Biochemist: This site mixes greasy side chains on strands and loops with lysines and glutamates. How does a binder cover the first kind without stranding the charges? The target is a Tim44-like domain-containing protein from Alphaproteobacteria, and the design is an 83-residue helical minibinder.

Target: MNDKSFSEESFLKGAKKAFKIIVSSYKENNINEARNLLSPKVFDAFQGETSLGGNNLKSFQITELKASVIKIEVIKKIAKIKVLFESSQRSLFEKKTETLNVKDIWTFEKIIESNNPNWVLAEVTTE

Starting binder: SKYLSEEEKQAQMDELLIIEIILDTKDPKKAQEIFKSKYPNLSEESKKRLKENFEEFLEYYKEDEENYKENIEIVEKVLEVYN

Structure prediction before any mutation:
């Protein structure tokens, strides 16, 4: 029992941490802080998006976060884990507070046998 | 999960860990010993998926044998366990 839940539990602990860093960095227009967690493709995509209303954001908080693994693949040298995140996100603007319930499907990738043991976010889909 | 039971998720996470351990050994004999130790406890589905993964790795590595000689030896030794 402990060995089975340890592997997924250990991965999701890291994935939730990455989610918090990436989403907060994106919302605060500071995606460079999350660069090491992103593939070049995803980093370029996030850096190219400009939040039209983001300059008036005073604070951002993820108030609830659930994560579950929904797909696991190994294709040649690449391990891929697809994660469903369900979060409640609170944004404080100058004149209002917004709370959204968000579902995100993120694919993390790792190159097997690479010297870099870290997973990176390589694909995003927002539902 | 939409597709996987909790048991299936754990099995596939275990399979991924096995692959990582095997390829990180850098030692064909040690890799085989490790896989032999895990093999009896694997489900038939896990054994099948792992075999397919190792066969794909072998194909990939053989496209550039000069750079992957050690990896080829590792995967070949591990595949012998299925005999």
């Amino acid at each position: 029992m402990n060995d089975k839940s340890f592997s997924e539990e250990s991965f999701l602990k890291g994935a939730k941490k990455a989610f918090k860093i990436i989403v907060s960095s994106y919302k605060e227009n500071n995606i460079n802080e999350a660069r090491n967690l992103l593939s070049p493709k995803v980093f370029d995509a996030f850096q190219g998006e400009t939040s039209l209303g983001g300059n008036n954001l005073k604070s951002f908080q993820i108030t609830e976060l659930k994560a579950s693994v929904i797909k696991i693949e190994v294709i040649k040298k690449i391990a891929k884990i697809k994660v469903l995140f369900e979060s409640s996100q609170r944004s404080l603007f100058e004149k209002k507070t917004e709370t959204l319930n968000v579902k995100d499907i993120w694919t993390f990738e790792k190159i097997i046998e690479s010297n870099n043991p870290n997973w990176v976010l390589a694909e995003v889909t927002t539902e | 999960s939409k597709y996987l039971s909790e048991e299936e998720k754990q099995a596939q996470m275990d399979e991924l860990l096995i692959i990582e351990i095997i390829l990180d050994t850098k030692d064909p004999k040690k890799a085989q010993e490790i896989f032999k130790s895990k093999y009896p406890n694997l489900s038939e589905e896990s054994k099948k998926r792992l075999k397919e993964n190792f066969e794909e790795f072998l194909e990939y590595y053989k496209e550039d044998e000069e750079n992957y000689k050690e990896n080829i030896e590792i995967v070949e030794k591990v595949l012998e366990v299925y005999n």

Structural biologist: Initially, binder helix 1 lies across the hydrophobic patch, while helices 3 and 4 reach charged loops. Every structure and effect on binding here comes from computation, not experiment. Each trial alters the best binder so far, the incumbent.

Biochemist: Imagine the starting binder with S1W at its tip and D24R in helix 1. Neither original residue has a steady target contact. How would affinity compare?

Structural biologist: It is predicted to be lower. The variant cannot be placed reliably on the target, so contacts offer no explanation, and both substitutions are dropped.

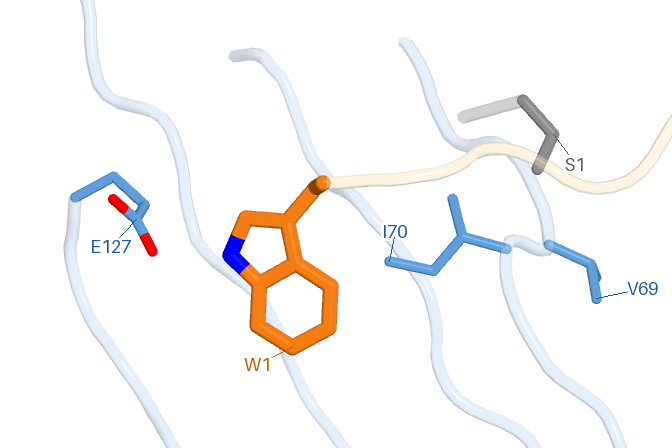
S1W overlaid on the earlier pose near target V69, I70 and E127, with the old side chain gray, the new one orange and target residues blue. Throughout, dashed lines are the polar contacts of just the one model drawn; the description keeps to bonds found in a majority of the models.

Biochemist: In helix 1, M13 rests against target S7, F11, I72 and I81, while D24 lacks a partner. True or false: M13F with D24Q binds less tightly.

Structural biologist: False; it is predicted to bind more tightly and becomes the incumbent. F13 keeps those neighbors and adds target F6, E8 and V69. Q24 touches target E113 and hydrogen-bonds to the backbone of target I112 and S114. Fuller packing, the new bonds or both could outweigh the packing lost by binder E20 and N53.

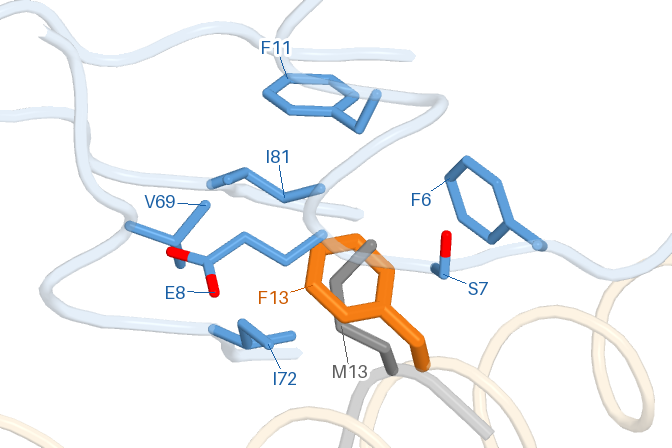
M13F among target F6, F11, V69, I72 and I81.

Biochemist: On the same helix, Q10 bonds to the backbone of target F6 and touches target S7, and I19 meets target I112. Does a Q10Y, I19F variant bind less well?

Structural biologist: Yes, far less well in the prediction, with no trustworthy bound arrangement. Either ring might crowd the interface.

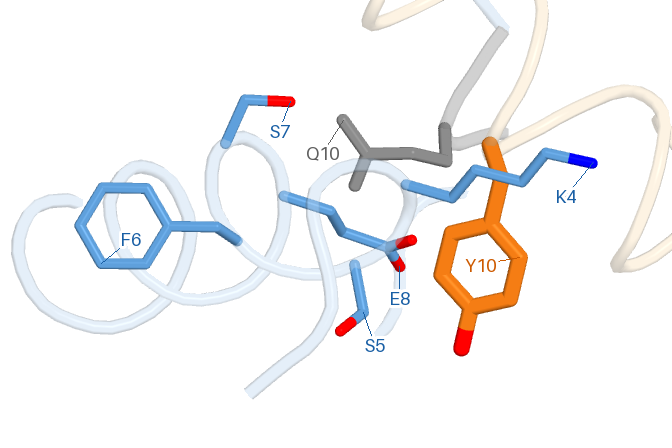
Q10Y beside target F6, S7 and E8.

Biochemist: Would I19L with E20M mature affinity? I19 leans on target I112, and E20 forms a salt bridge with target K110.

Structural biologist: Yes, computed affinity rises, and both are kept. L19 reaches target V74 as well as I112. M20 trades the salt bridge for packing against target F6, K110 and I112. Lysine has a long hydrocarbon stem, so this spot may suit a flexible nonpolar chain, though neither substitution is tested alone.

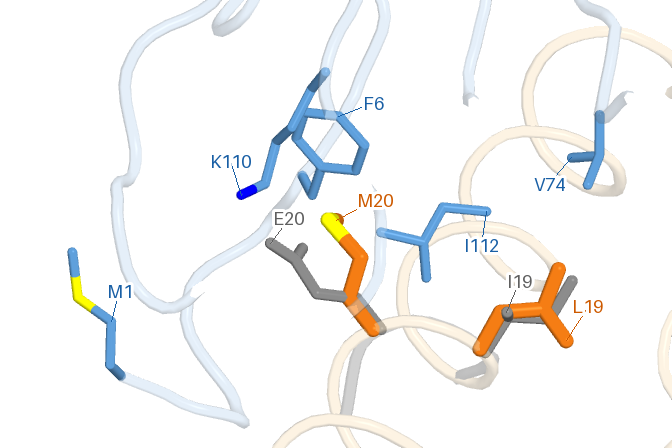
E20M and I19L with target F6, V74, K110 and I112.

Biochemist: Picture Q10N with M20W. Q10 now only grazes target F6 and S7, while M20 has the packing you just described. How does affinity compare?

Structural biologist: Modelled affinity falls below the incumbent's. N10 brushes target E8. W20 keeps target F6 and I112 and bonds to the backbone of target S114, but leaves target K110. Binder Q24 shifts its backbone bond from target I112 to E113, so the bulky indole may be disturbing its neighbor.

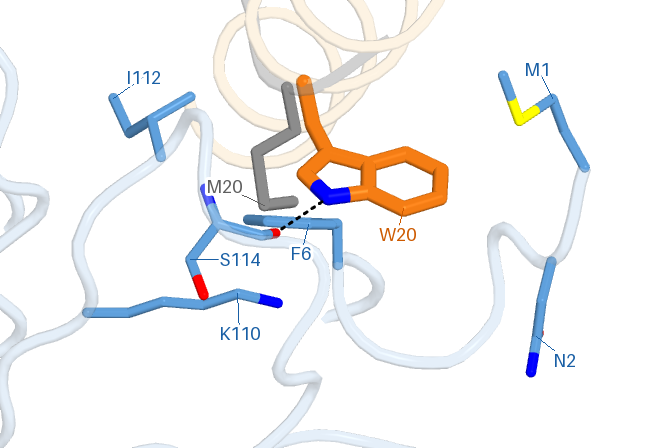
M20W near target F6, K110, I112 and S114.

Biochemist: L19 touches target V74 and I112, and Y61 in helix 3 packs and hydrogen-bonds with target E113. True or false: L19N with Y61W loosens binding.

Structural biologist: True, as predicted. N19 retains only target I112, and W61 merely skims target K77 and E113. A polar amide on a greasy patch could be responsible, as could losing the tyrosine hydroxyl.

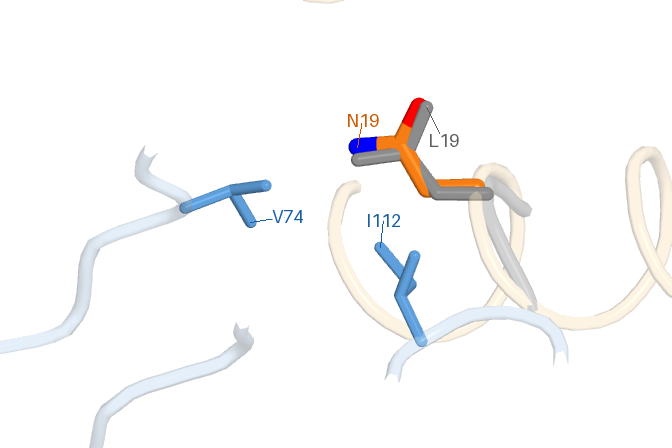
L19N beside target V74 and I112.

Biochemist: L16, in the middle of helix 1, contacts target F6, A79, I112 and W119. Does L16I bind less well?

Structural biologist: No, it is predicted to bind better, and it is carried forward. I16 sits against target F6, V74 and A79. Binder L4 gains target I72, and binder K9 regains a backbone bond to target V69. Since the two side chains are isomers, shape is the likely cause: branching nearer the backbone may seat the helix better.

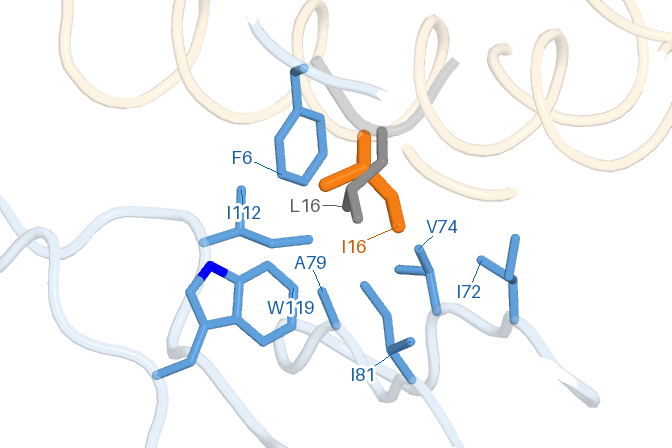
L16I among target F6, V74, A79, I112 and W119.

Biochemist: Would L19V with F57D mature affinity? Both original residues touch target V74 and I112, and F57, in helix 3, also meets target K76 and K77.

Structural biologist: No, predicted affinity erodes sharply, and no convincing complex emerges. Aspartate might seem suited to lysines, but it would remove a broad nonpolar surface and could bury a charge. Valine's shorter reach may also contribute.

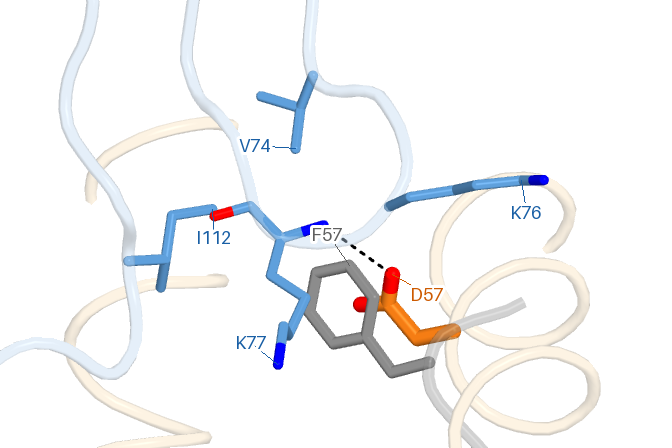
F57D near target V74, K76, K77 and I112.

Biochemist: Suppose the only difference is F13T, replacing the ring surrounded by target F6, S7, E8, F11, V69, I72 and I81. What happens to affinity?

Structural biologist: It is computed to be much lower, and the binder's placement becomes uncertain. This substitution isolates position 13: small, polar threonine probably leaves that largely hydrophobic pocket underfilled.

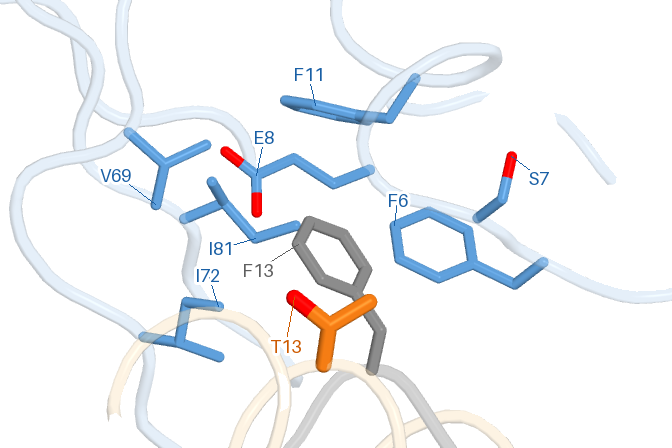
F13T among target F6, F11, V69, I72 and I81.

Biochemist: N71 in helix 4 makes only glancing contact with target E113. True or false: N71S binds less tightly.

Structural biologist: False; predicted binding is roughly equal, and the incumbent stays. Serine touches the same glutamate just as lightly, suggesting that little depends on this contact.

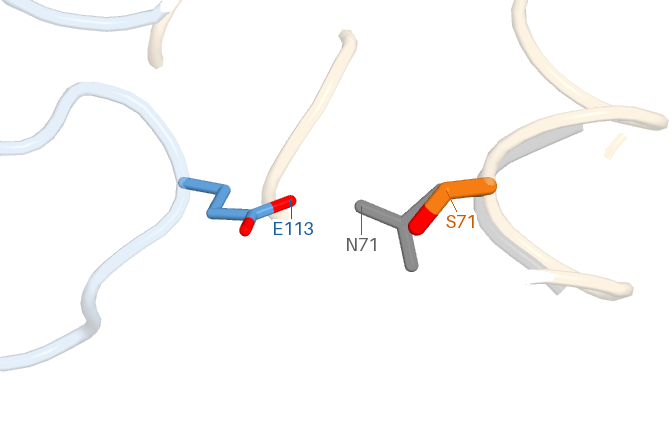
N71S beside target E113.

Biochemist: I16 nestles against target F6, V74 and A79. Does I16Y bind less well?

Structural biologist: Yes, the predicted loss is large, with no dependable pose to inspect. A space that accepts leucine and prefers isoleucine is probably too tight for a long ring with a polar tip.

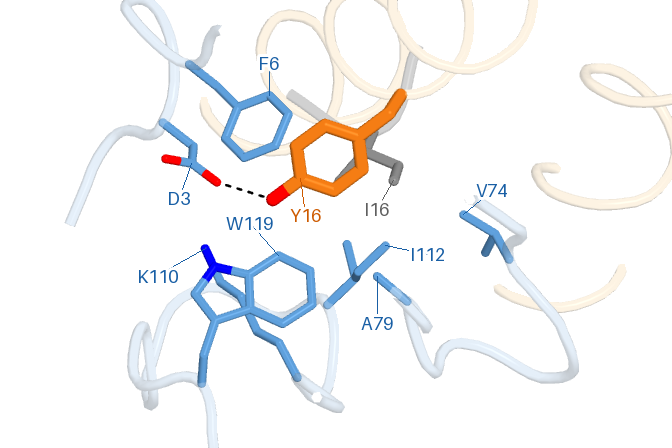
I16Y among target F6, V74, A79, K110 and W119.

Biochemist: Is F13E with E56D an affinity-maturing change? F13 occupies its pocket, and E56 in helix 3 lies against target K76 and bonds to its backbone.

Structural biologist: No, modelled affinity drops steeply, and the new contacts cannot be assigned. Burying a carboxylate at position 13 is a plausible cost, although the shorter D56 might also miss its hydrogen bond.

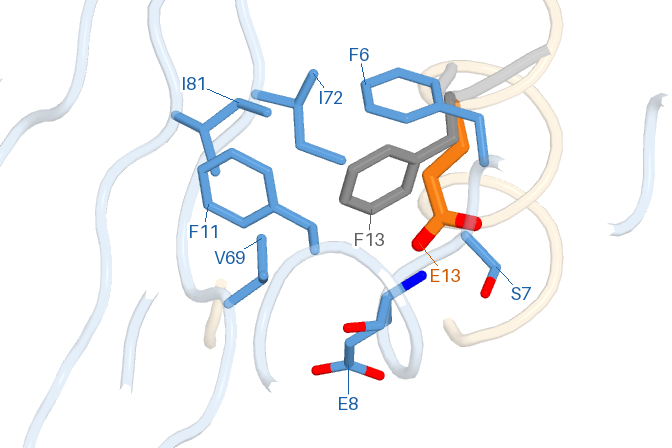
F13E overlaid on the earlier pose, with target F6, E8, F11, I72 and I81.

Biochemist: Consider K9H with F57Q. K9 in helix 1 forms a salt bridge with target E8, touches target V69 and I72, and bonds to that valine's backbone. F57 spans target V74, K76, K77 and I112. How does affinity compare?

Structural biologist: It is predicted to be far lower. H9 keeps the packing and hydrogen-bonds to target E8, but loses the salt bridge and backbone bond. Q57 holds only target K76, through packing and a backbone bond. The new hydrogen bonds apparently cannot replace the lost charge pairing and nonpolar coverage.

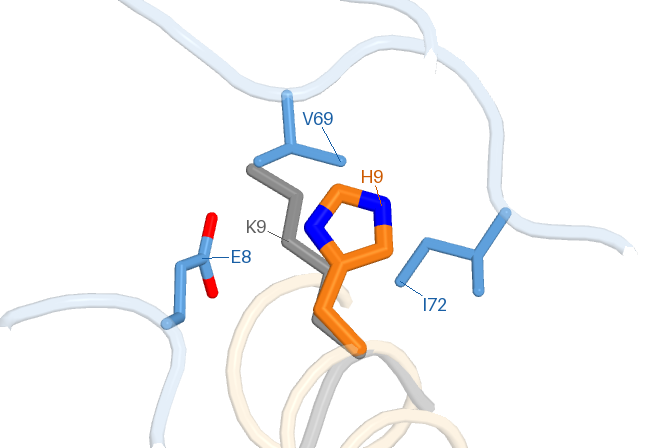
K9H beside target E8, V69 and I72.

Biochemist: F13Y with F57Y adds a hydroxyl to the ring by target F11 and I81 and to the ring by target V74 and I112. True or false: binding weakens.

Structural biologist: True, and greatly so in the prediction, which settles on no clear pose. A buried hydroxyl needs room and a partner to replace water. Either site might fail to provide them.

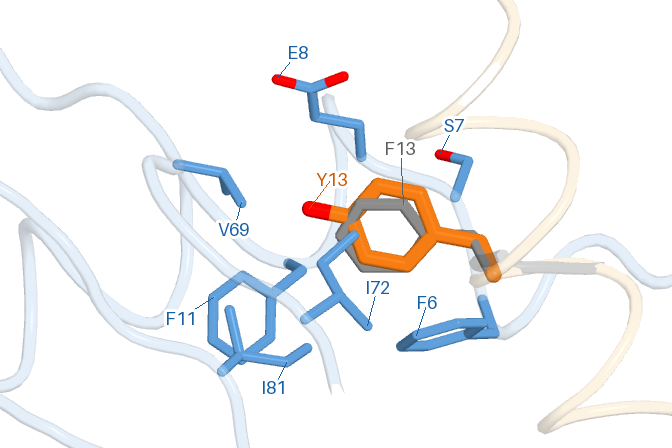
F13Y among target F6, F11, V69, I72 and I81.

Biochemist: K38 in helix 2 forms a salt bridge with target D3, and F57 still covers target V74, K76, K77 and I112. Does K38E with F57M bind less well?

Structural biologist: No, it is expected to bind better and becomes the incumbent. E38 rests against target M1, and M57 keeps target K76 and I112. Binder Y60 gains target K76, and binder Y61 gains target K77. Flexible methionine may let those tyrosines settle while staying nonpolar itself, but the credit cannot be divided between the substitutions.

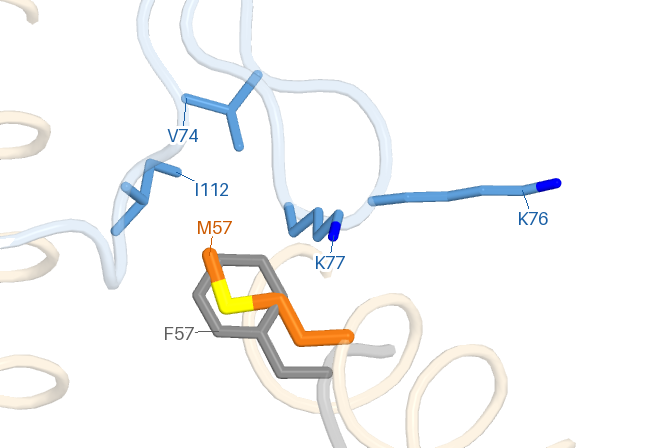
F57M near target V74, K76, K77 and I112.

Biochemist: Would K9V with L19R mature affinity? K9 engages target E8, V69 and I72, while L19 covers target V74 and I112.

Structural biologist: No, computed affinity erodes badly, leaving no reliable picture of the complex. Valine cannot form the salt bridge, and arginine brings charge to a greasy patch; either could explain it.

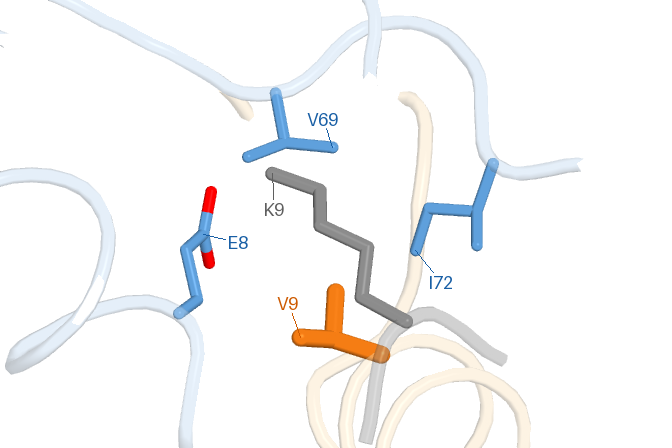
K9V overlaid on the earlier pose, with target E8, V69 and I72.

Biochemist: Imagine Y61K alone. The tyrosine lies against target K77 and E113 and hydrogen-bonds to the glutamate. Where does affinity go?

Structural biologist: Down, according to the prediction. K61 hardly reaches target E113, and binder M57 loses target I112. The ring's packing and well-placed hydroxyl seem worth more than a nearby opposite charge.

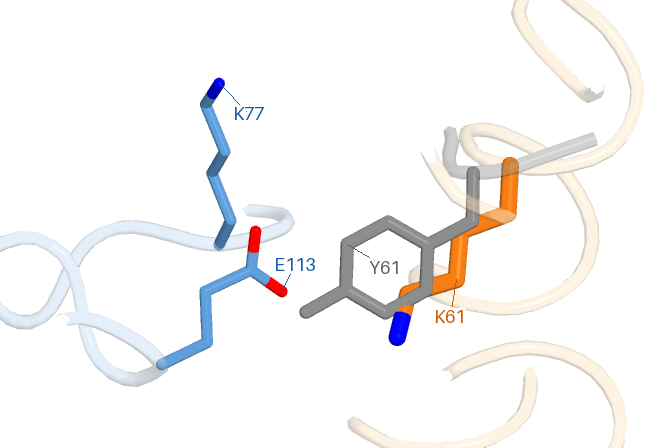
Y61K beside target K77 and E113.

Biochemist: I18 in helix 1 has no lasting target contact, and K26, in a loop, just brushes target N115. True or false: I18T with K26R binds less tightly.

Structural biologist: False; modelled binding is about the same, so neither is kept. T18 remains unengaged, and R26 only grazes target E113 and N115. Both positions appear peripheral.

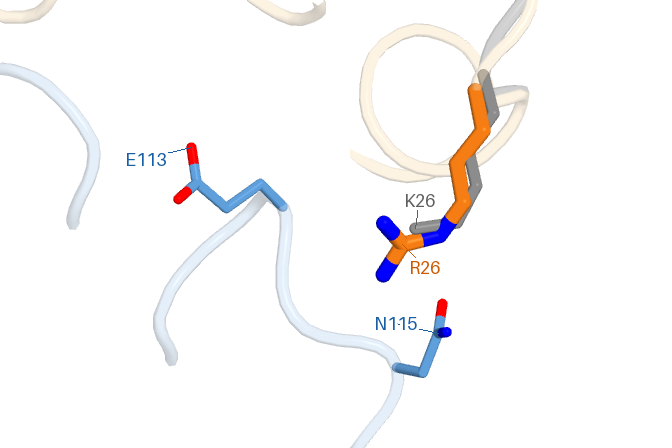
K26R near target E113 and N115.

Biochemist: Which design comes out best overall?

Structural biologist: The one carrying M13F, L16I, I19L, E20M, D24Q, K38E and F57M. It is predicted to bind far better than the start, with a confidently modelled interface.

Its sequence is: SKYLSEEEKQAQFDEILILMIILQTKDPKKAQEIFKSEYPNLSEESKKRLKENFEEMLEYYKEDEENYKENIEIVEKVLEVYN

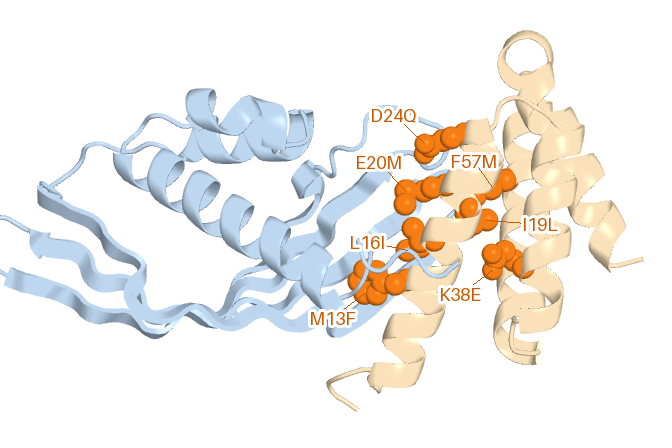
The whole final complex, with the target pale blue, the binder pale orange and side chains that differ from the start as orange spheres.

Biochemist: So what does this target want from a binder?

Structural biologist: The predictions favor a closely fitted nonpolar face on helix 1. That means phenylalanine at 13 for the pocket around target F11 and I81, isoleucine at 16 against target F6, V74 and A79, and leucine at 19 and methionine at 20 around target I112.

Around that core, they favor K9 pairing with target E8, Q24 bonding to the backbone of target I112 and S114, a nonpolar side chain such as methionine at 57, and Y61 against target K77 and E113. The evidence is cleanest at 13, 16 and 61, where substitutions appear alone; the other preferences are inferred from pairs. Positions 18, 26 and 71 tolerate the changes tried.

The predictions argue against small or polar residues at 13, bulky rings at 16, 19 or 20, polar or charged groups at 19 or 57, and giving up K9 or Y61. A charge on the target is not enough reason to put its opposite nearby if doing so sacrifices packing.